User: The target is a 2OG-Fe(II) oxygenase from Flavobacteriales, possibly just one domain of it.

Target: MIQGLLDKGFESVDNWLTAEQLNGLRKSLLTRYQNDNFRVAGIGNKDNLQTAKRVRNDQIHWLETSKADDNEKTFLNQINHFVQYLNETCMAGLKSFEFHHAVYEQGSFYKKHVDQFVNDDSRQFSVVLYLTEAWSEGDGGELLLYTNNNTVSKVQPLPGRLVFFKSTLPHEVLTSNITRLSVTGWLKNRA

Starting minibinder: DELYYQARFYKEDISDEDLKEIINFLKKNGMEYDVDDAFPEFLSVYFWATEEELKEVEKFIKKFR

The predicted pose of the binder on its target:
């Protein structure tokens, strides 16, 4: 796990949660989505959605600890353990995290970008847990990671797969031909 | 080759006039941009830039921290 992060800037782990935990978290996402609690990511309040859709058109819902349900708390507890693991094994200096549910409806994508802010290095690692019920070749929504040596790696969004990468790593989400579900967030070096 | 970058500001640290200056800088330099102000604490400015353009943005926005 840590060696892939050091060598290529990312790593993935299958079966991050039990099937029951994964199904519960997916249900929580879908319940919030059905209740219209999501917003379109990466757009301002002043303008319509049309301009932002050229770059990304996923929908998100931020998780707040005070409002998290039992399934979401289980996930956040696992993330806290992962942060402790990273701090103990590679001195990562992580102090906090932030996560949101994400939905990529059919036709959704996210063009090549960098997650770390240009003026704020708080985001150290990007984390995606895929919640889609089933995925097959041709369904789209793959993650492309552009590594240091000009190599492009493709990560398939298989249910229960967690991928994490340095937040400085350029990446994109290919057009999804199905509704792709995930929990996405960042491990941060300060509160 | 262009990438989609983002800058984040605390709303308490940046005025509407500061935001206008940032937007005008991006426009004058031909960079496409988006603004996300949906969060009560943060204002995020997204922009397409080459590595060279990014360096110029970084220099310009230092004065708003």
């Amino acid at each position: 796990m840590i060696q892939g992060l050091l060598d290529k800037g990312f790593e993935s782990v299958d079966n991050w949660l039990t099937a029951e935990q994964l199904n519960g978290l997916r249900k929580s996402l879908l319940t919030r989505y059905q209740n219209d609690n999501f917003r379109v990511a990466g757009i301002g309040n002043k303008d319509n959605l049309q301009t932002a859709k050229r770059v990304r058109n996923d929908q998100i819902h931020w998780l707040e600890t005070s409002k998290a349900d039992d399934n979401e708390k289980t996930f956040l507890n696992q993330i806290n353990h992962f942060v402790q693991y990273l701090n103990e094994t590679c001195m990562a200096g992580l102090k906090s995290f932030e996560f949101h549910h994400a939905v990529y409806e059919q036709g959704s994508f996210y063009k090549k970008h960098v997650d770390q802010f240009v003026n704020d290095d708080s985001r150290q690692f990007s984390v995606v847990l895929y919640l889609t019920e089933a995925w097959s070749e041709g369904d789209g929504g793959e993650l492309l990671l552009y590594t240091n040596n000009n190599t492009v790696s493709k990560v398939q969004p298989l249910p229960g797969r967690l991928v994490f990468f340095k937040s400085t790593l350029p990446h994109e989400v290919l057009t999804s031909n199905i509704t792709r579900l995930s929990v996405t967030g960042w491990l941060k070096n300060r509160a | 080759d262009e990438l989609y970058y983002q800058a984040r500001f605390y709303k308490e640290d940046i005025s509407d006039e500061d935001l206008k200056e940032i937007i005008n800088f991006l426009k004058k330099n031909g960079m496409e941009y988006d603004v996300d102000d949906a969060f009560p604490e943060f204002l995020s400015v997204y922009f397409w830039a080459t590595e060279e353009e990014l360096k110029e943005v970084e220099k310009f926005i230092k004065k708003f921290r």

Where does the binder sit?

Expert: Its first strand pairs with the target loop running from Tyr110 to Asn119, and its second lies by the target loop around Gly44. All structures and binding outcomes here are computed, with no measurement behind them. Each step is compared with the template, the best design so far.

User: What does the binder substitution Arg65Asn do?

Expert: Arg65, the last residue, grazes the target's Asn119. Predicted binding is essentially unchanged. Asn65 hydrogen-bonds to Asn119, but a bond from a chain end probably adds little. The template stays.

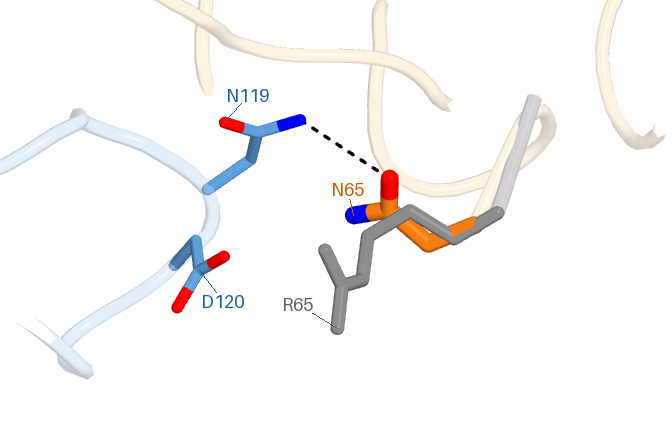
Arg65Asn by the target's Asn119 and Asp120, with the old side chain gray, the new one orange and target residues blue. The close-ups each come from a single predicted structure, whose polar contacts are dashed; the description keeps to bonds found in a majority of the models.

User: And Ile61Val?

Expert: Ile61, in the second helix, rests against the target's Asn119. The model finds binding about as likely as before. The shorter valine only brushes Asn119, suggesting that snug contact is dispensable.

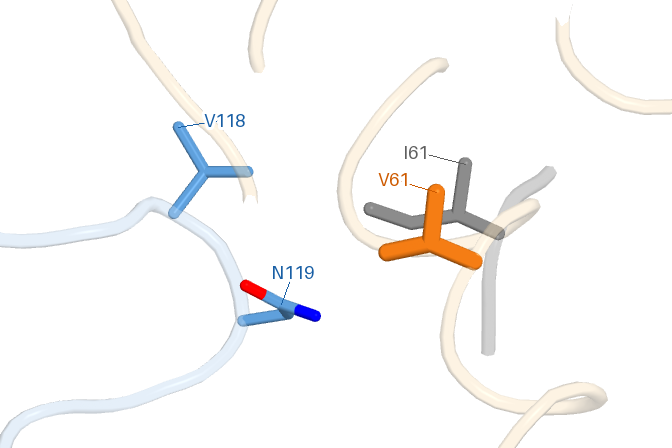
Ile61Val near the target's Val118 and Asn119.

User: What about Leu3Tyr, Tyr5Ile and Trp48Asp together?

Expert: On the target, Leu3 contacts Lys112 and Pro170, Tyr5 contacts Val114 and Val118, and Trp48 contacts Lys111. Predicted binding is greatly reduced, and the model cannot place the binder reliably. Losing two aromatic contacts may be responsible, though no substitution is isolated.

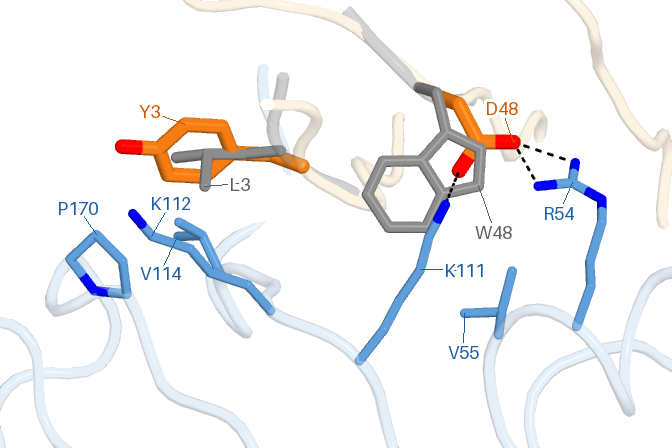
Leu3Tyr and Trp48Asp with the target's Lys111, Lys112 and Pro170.

User: And Leu3Ile alone?

Expert: Leu3 lies in the first strand, against the target's Lys112 and Pro170. This design is far more likely to bind, by the model, and becomes the template. Ile3 keeps both contacts and adds the target's His113. Isoleucine suits strands better than leucine, so it may steady the pairing with the target.

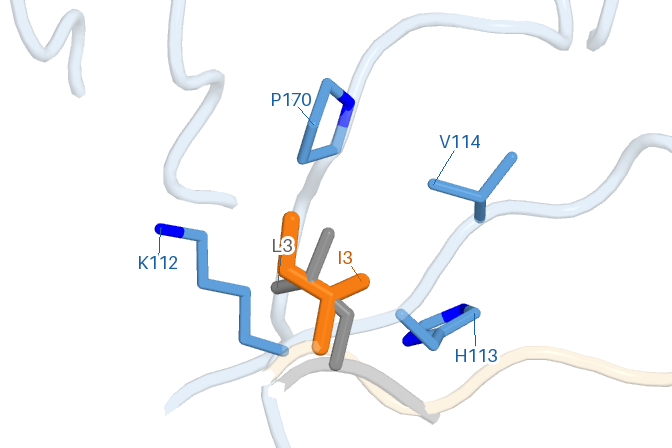
Leu3Ile among the target's Lys112, His113, Val114 and Pro170.

User: How do Asp37Glu, Leu43Ala and Glu58Asp fare?

Expert: Asp37 skims the target's Asn45, Glu58 skims its Val118, and Leu43 makes no lasting contact. Predicted binding holds level. Asp58 settles against Val118, while Glu37 and Ala43 stay clear of the target. These positions seem peripheral.

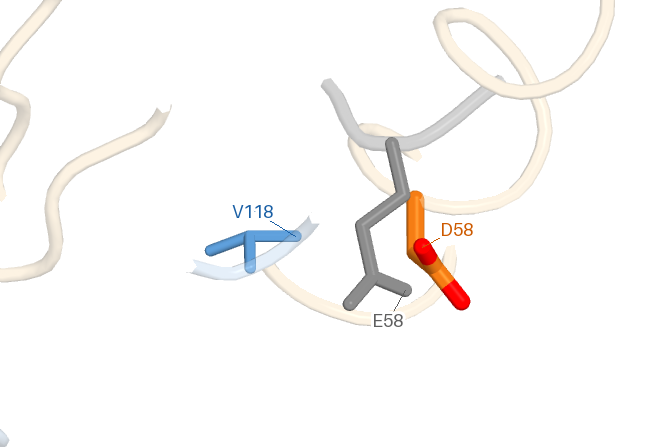
Glu58Asp beside the target's Val118.

User: What follows from Tyr5Leu, Ile14Tyr and Tyr46Trp?

Expert: Tyr5 spans the target's Val114 and Val118, Tyr46 grazes its Gly42, and Ile14 has no regular partner. Predicted binding is reduced. Leu5 reaches only Val114, the new aromatics touch lightly, and the binder's Gln6 loses its hydrogen bond to the target's Asp115 backbone. Tyr5's ring may be missed, but the effects are entangled.

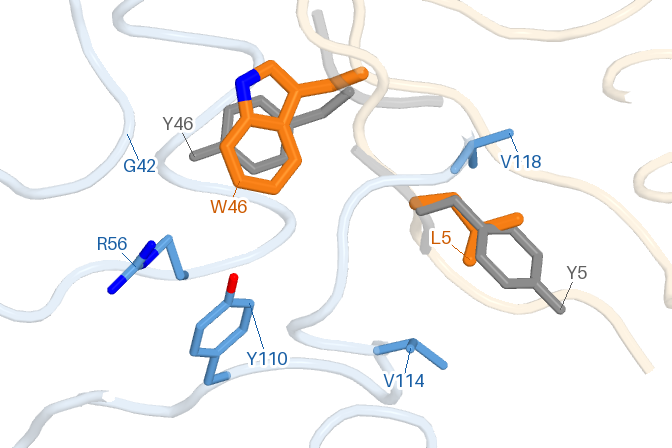
Tyr5Leu and Tyr46Trp with the target's Gly42, Arg56, Tyr110, Val114 and Val118.

User: What about Glu58Arg?

Expert: Glu58, in the second helix, just reaches the target's Val118. Predicted binding hardly moves. Arginine touches it just as lightly, so charge seems unimportant here.

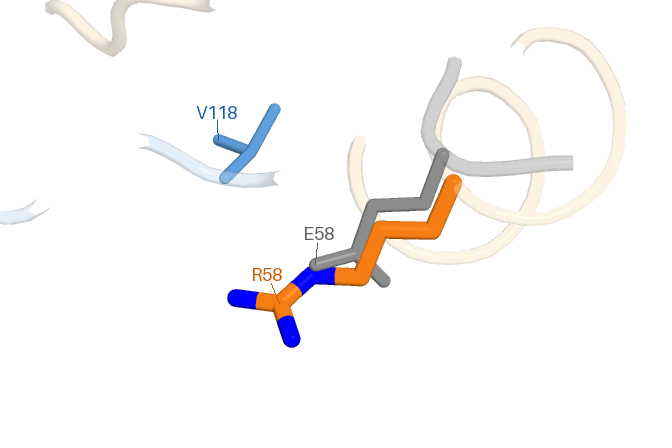
Glu58Arg beside the target's Val118.

User: And Tyr5Ile, Ile14Tyr and Val35Glu?

Expert: Tyr5 covers the target's Val114 and Val118, Ile14 stays clear, and Val35 brushes its Gly44 and Asn45. Binding becomes far less likely, by the model. Ile5 keeps both valines, but the binder's Phe47 leaves Val118 and Gln6 loses its Asp115 bond. Tyr14 and Glu35 make only faint contacts. Every replacement of Tyr5 so far accompanies a loss, though never alone.

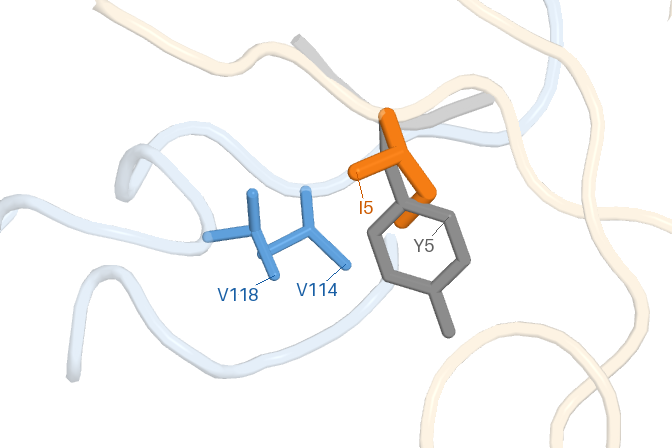
Tyr5Ile against the target's Val114 and Val118.

User: What happens with Asp36Tyr, Ala38Gln and Tyr46Leu?

Expert: All three lightly touch the target: Asp36 at Gly42 to Gly44, Ala38 at Arg39, and Tyr46 at Gly42. Predicted binding is about the same. Tyr36 lies against Gly42 and Ile43 while the other two lose contact, so small gains and losses may cancel.

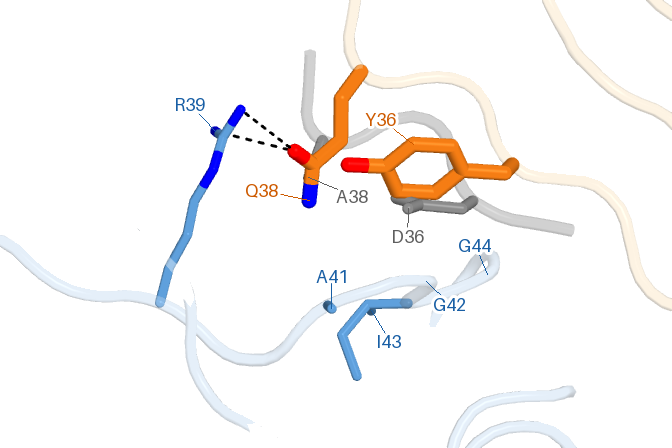
Asp36Tyr and Ala38Gln by the target's Arg39, Gly42, Ile43 and Gly44.

User: And Glu32Leu, Asp34Leu and Phe39His?

Expert: In this template Glu32 has no firm partner, Asp34 grazes the target's Ala52, and Phe39 grazes its Arg39. The design is less likely to bind, by the model. Leu32 brushes the target's Asn48 and Val55, Leu34 meets its Gly42, and His39 loses contact. The binder's Arg8 gains a salt bridge to the target's Glu98. These contacts don't explain the drop.

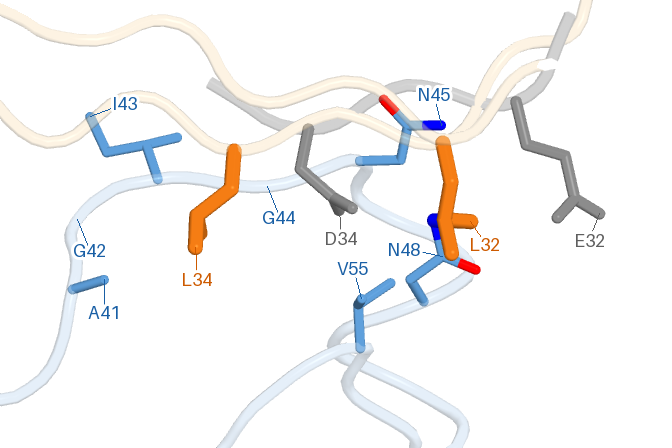
Glu32Leu and Asp34Leu near the target's Gly42, Asn48 and Val55.

User: What do Arg8Asn, Asp37Val and Ile61Val do?

Expert: Arg8 lies against the target's Phe117, bonds through its backbone to Asn119, and sits near the like-charged Arg123. Asp37 skims the target's Asn45, and Ile61 contacts its Asn119. Predicted binding falls sharply. Asn8 keeps the Phe117 and Asn119 contacts and both valines touch lightly, but the binder shifts and Gln6 loses its Asp115 bond. Ile61Val alone is neutral earlier, so suspicion falls on positions 8 and 37.

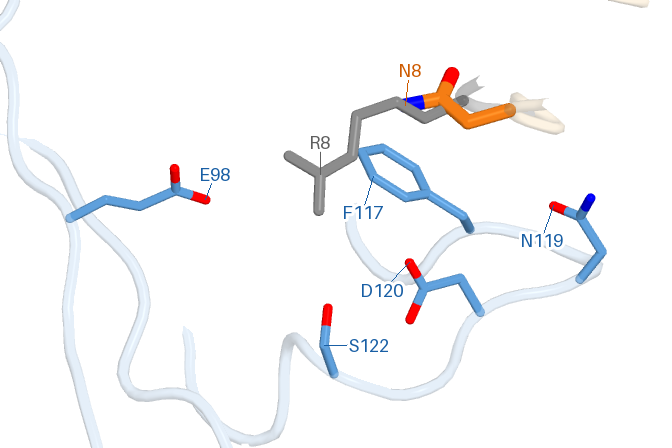
Arg8Asn near the target's Glu98, Phe117 and Asn119.

User: And Asp36Glu?

Expert: Asp36, in the second strand, skims the target's Gly42 to Gly44. Predicted binding is effectively unchanged. The longer acid reaches toward the target's Arg39 without forming a salt bridge, which may be why it adds nothing.

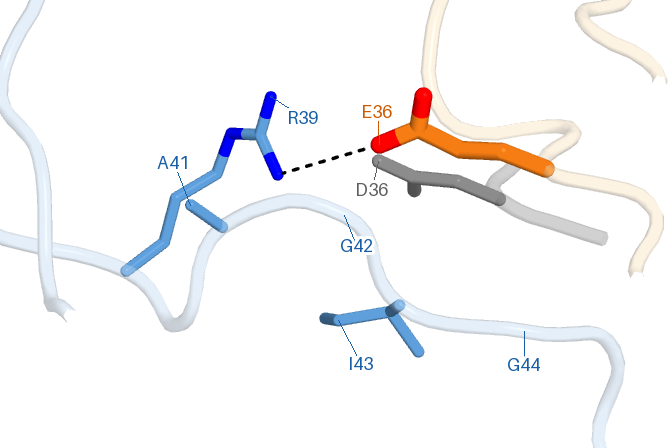
Asp36Glu by the target's Arg39, Gly42 and Ile43.

User: What about Tyr4Trp, Phe39His and Leu54Ala?

Expert: Tyr4 contacts the target's Val55 and His113, and its backbone pairs with Lys112 and Val114. Phe39 grazes the target's Arg39, and Leu54 rests on its Val118. Predicted binding is improved, making this the template.

The binder shifts. Trp4 keeps the old contacts and also presses against the target's Lys111 and Lys112, His39 meets its Trp62, and Ala54 largely withdraws from Val118. The binder's Arg8 bridges to the target's Glu98, and Gln6 switches its bond from Asp115 to Val114. Tryptophan's broader ring plausibly helps, but the three substitutions share the credit.

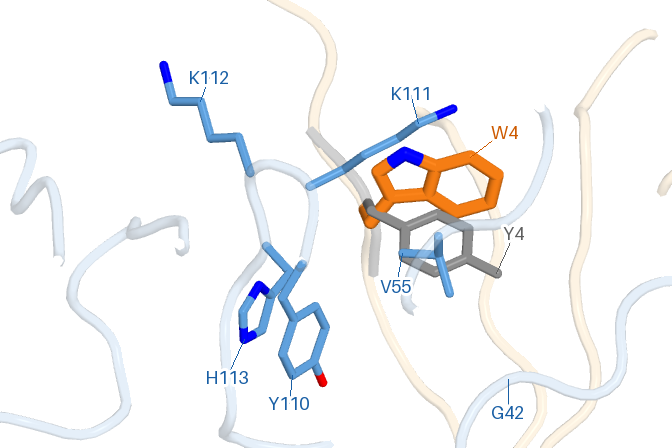
Tyr4Trp among the target's Val55, Lys111, Lys112 and His113.

User: How do Gln6Pro, Asp34Tyr and Ala38Gly fare?

Expert: Gln6 bonds to the target's Val114 and Val118 backbones and contacts its Phe117. Asp34 now hydrogen-bonds to the target's Gly44 and Val55 backbones, and Ala38 contacts its Ile60. The model sees no real change in binding. Pro6 keeps the Val118 pairing and lies against Val114, Gln116 and Phe117. Tyr34 trades hydrogen bonds for packing, and Gly38 leaves Ile60. New packing may offset the lost bonds.

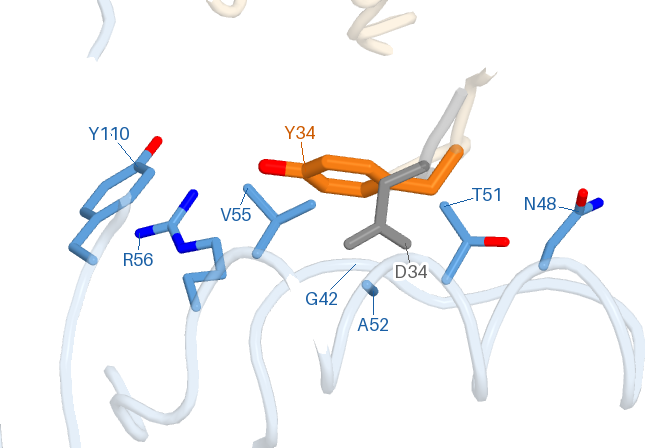
Asp34Tyr near the target's Gly42, Ala52 and Val55.

User: And Asp34Tyr alone?

Expert: Asp34 holds those backbone groups at the target's Gly44 and Val55. Predicted binding is reduced. Tyr34 leans on the target's Thr51, Ala52 and Val55 but makes neither bond. The binder's Val35 also loses its pairing with the target's Ile43, and Asp36 its salt bridge to Arg56. The small acid probably anchors this strand, and the accompanying substitutions in the previous step may compensate for its loss.

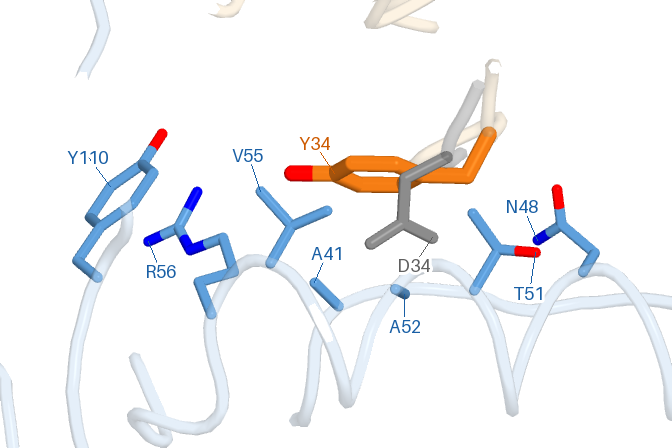
Asp34Tyr near the target's Thr51, Ala52, Val55 and Arg56.

User: What about Ile3Tyr, Tyr33Trp and Asp37Phe?

Expert: Ile3 contacts the target's Lys112, Val114 and Pro170, Tyr33 contacts its Asn45, and Asp37 grazes its Ile43. Predicted binding stays level, so the template stands. Tyr3 keeps the same partners, Trp33 adds the target's Gln50 and Thr51, and Phe37 remains marginal. Tyrosine, also a good strand former, appears to fit position 3 here.

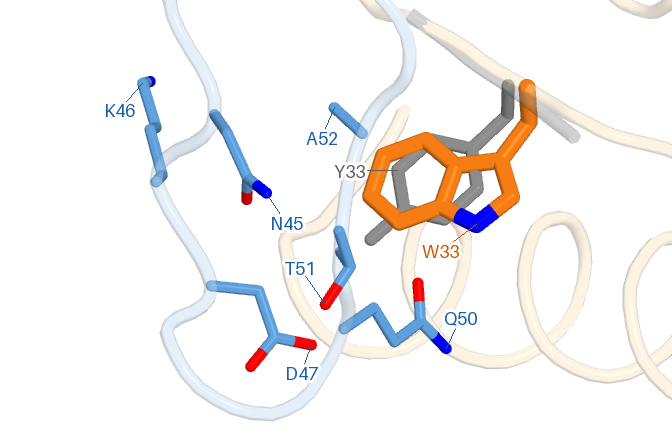
Tyr33Trp by the target's Asn45, Gln50 and Thr51.

User: And Asp34Leu?

Expert: Asp34 bonds to the target's Gly44 and Val55 backbones. With leucine, binding is less likely, by the model. Leu34 contacts the target's Gly42, Asn48, Thr51, Ala52 and Val55, yet its side chain cannot hydrogen-bond. As with tyrosine alone, wider packing apparently fails to replace the polar anchor.

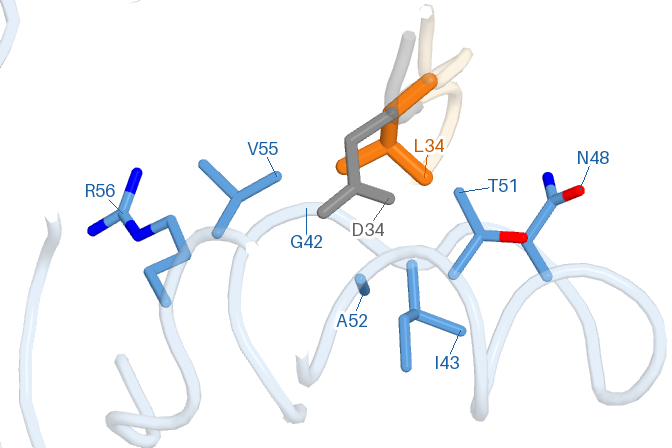
Asp34Leu among the target's Gly42, Asn48, Thr51, Ala52 and Val55.

User: Which design is best overall?

Expert: The one carrying Leu3Ile, Tyr4Trp, Phe39His and Leu54Ala. It is far more likely to bind than the start, by the model, with a confidently predicted interface.

Final binder: DEIWYQARFYKEDISDEDLKEIINFLKKNGMEYDVDDAHPEFLSVYFWATEEEAKEVEKFIKKFR

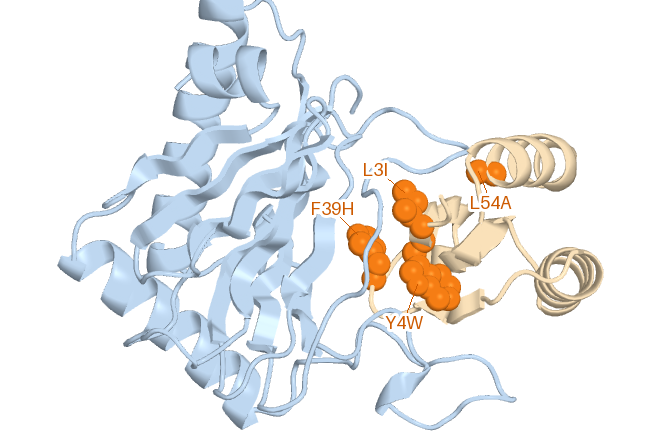
The whole final complex, with the target pale blue, the binder pale orange and side chains that differ from the start as orange spheres.

User: So what does this target want from a binder?

Expert: The predictions favor a first strand paired with the target's Lys112, Val114 and Val118 backbones. Binder position 3 wants a strand-forming hydrophobic residue against the target's Pro170, with isoleucine the clearest gain. Position 4 suits a broad aromatic between the target's Val55 and His113. Tyr5 over the target's Val118 and Arg8 by its Phe117 and Glu98 look worth keeping, though that evidence comes from combined substitutions.

On the other side, the predictions favor aspartate at binder position 34, bonded to the target's Gly44 and Val55 backbones. The binder's Asp36 and Tyr46 meet the target's Arg56, and His39 meets its Trp62. Binder positions 58, 61 and 65 appear tolerant. Avoid aliphatic replacements for Tyr5, shortening Arg8, and simply trading Asp34's hydrogen bonds for hydrophobic bulk.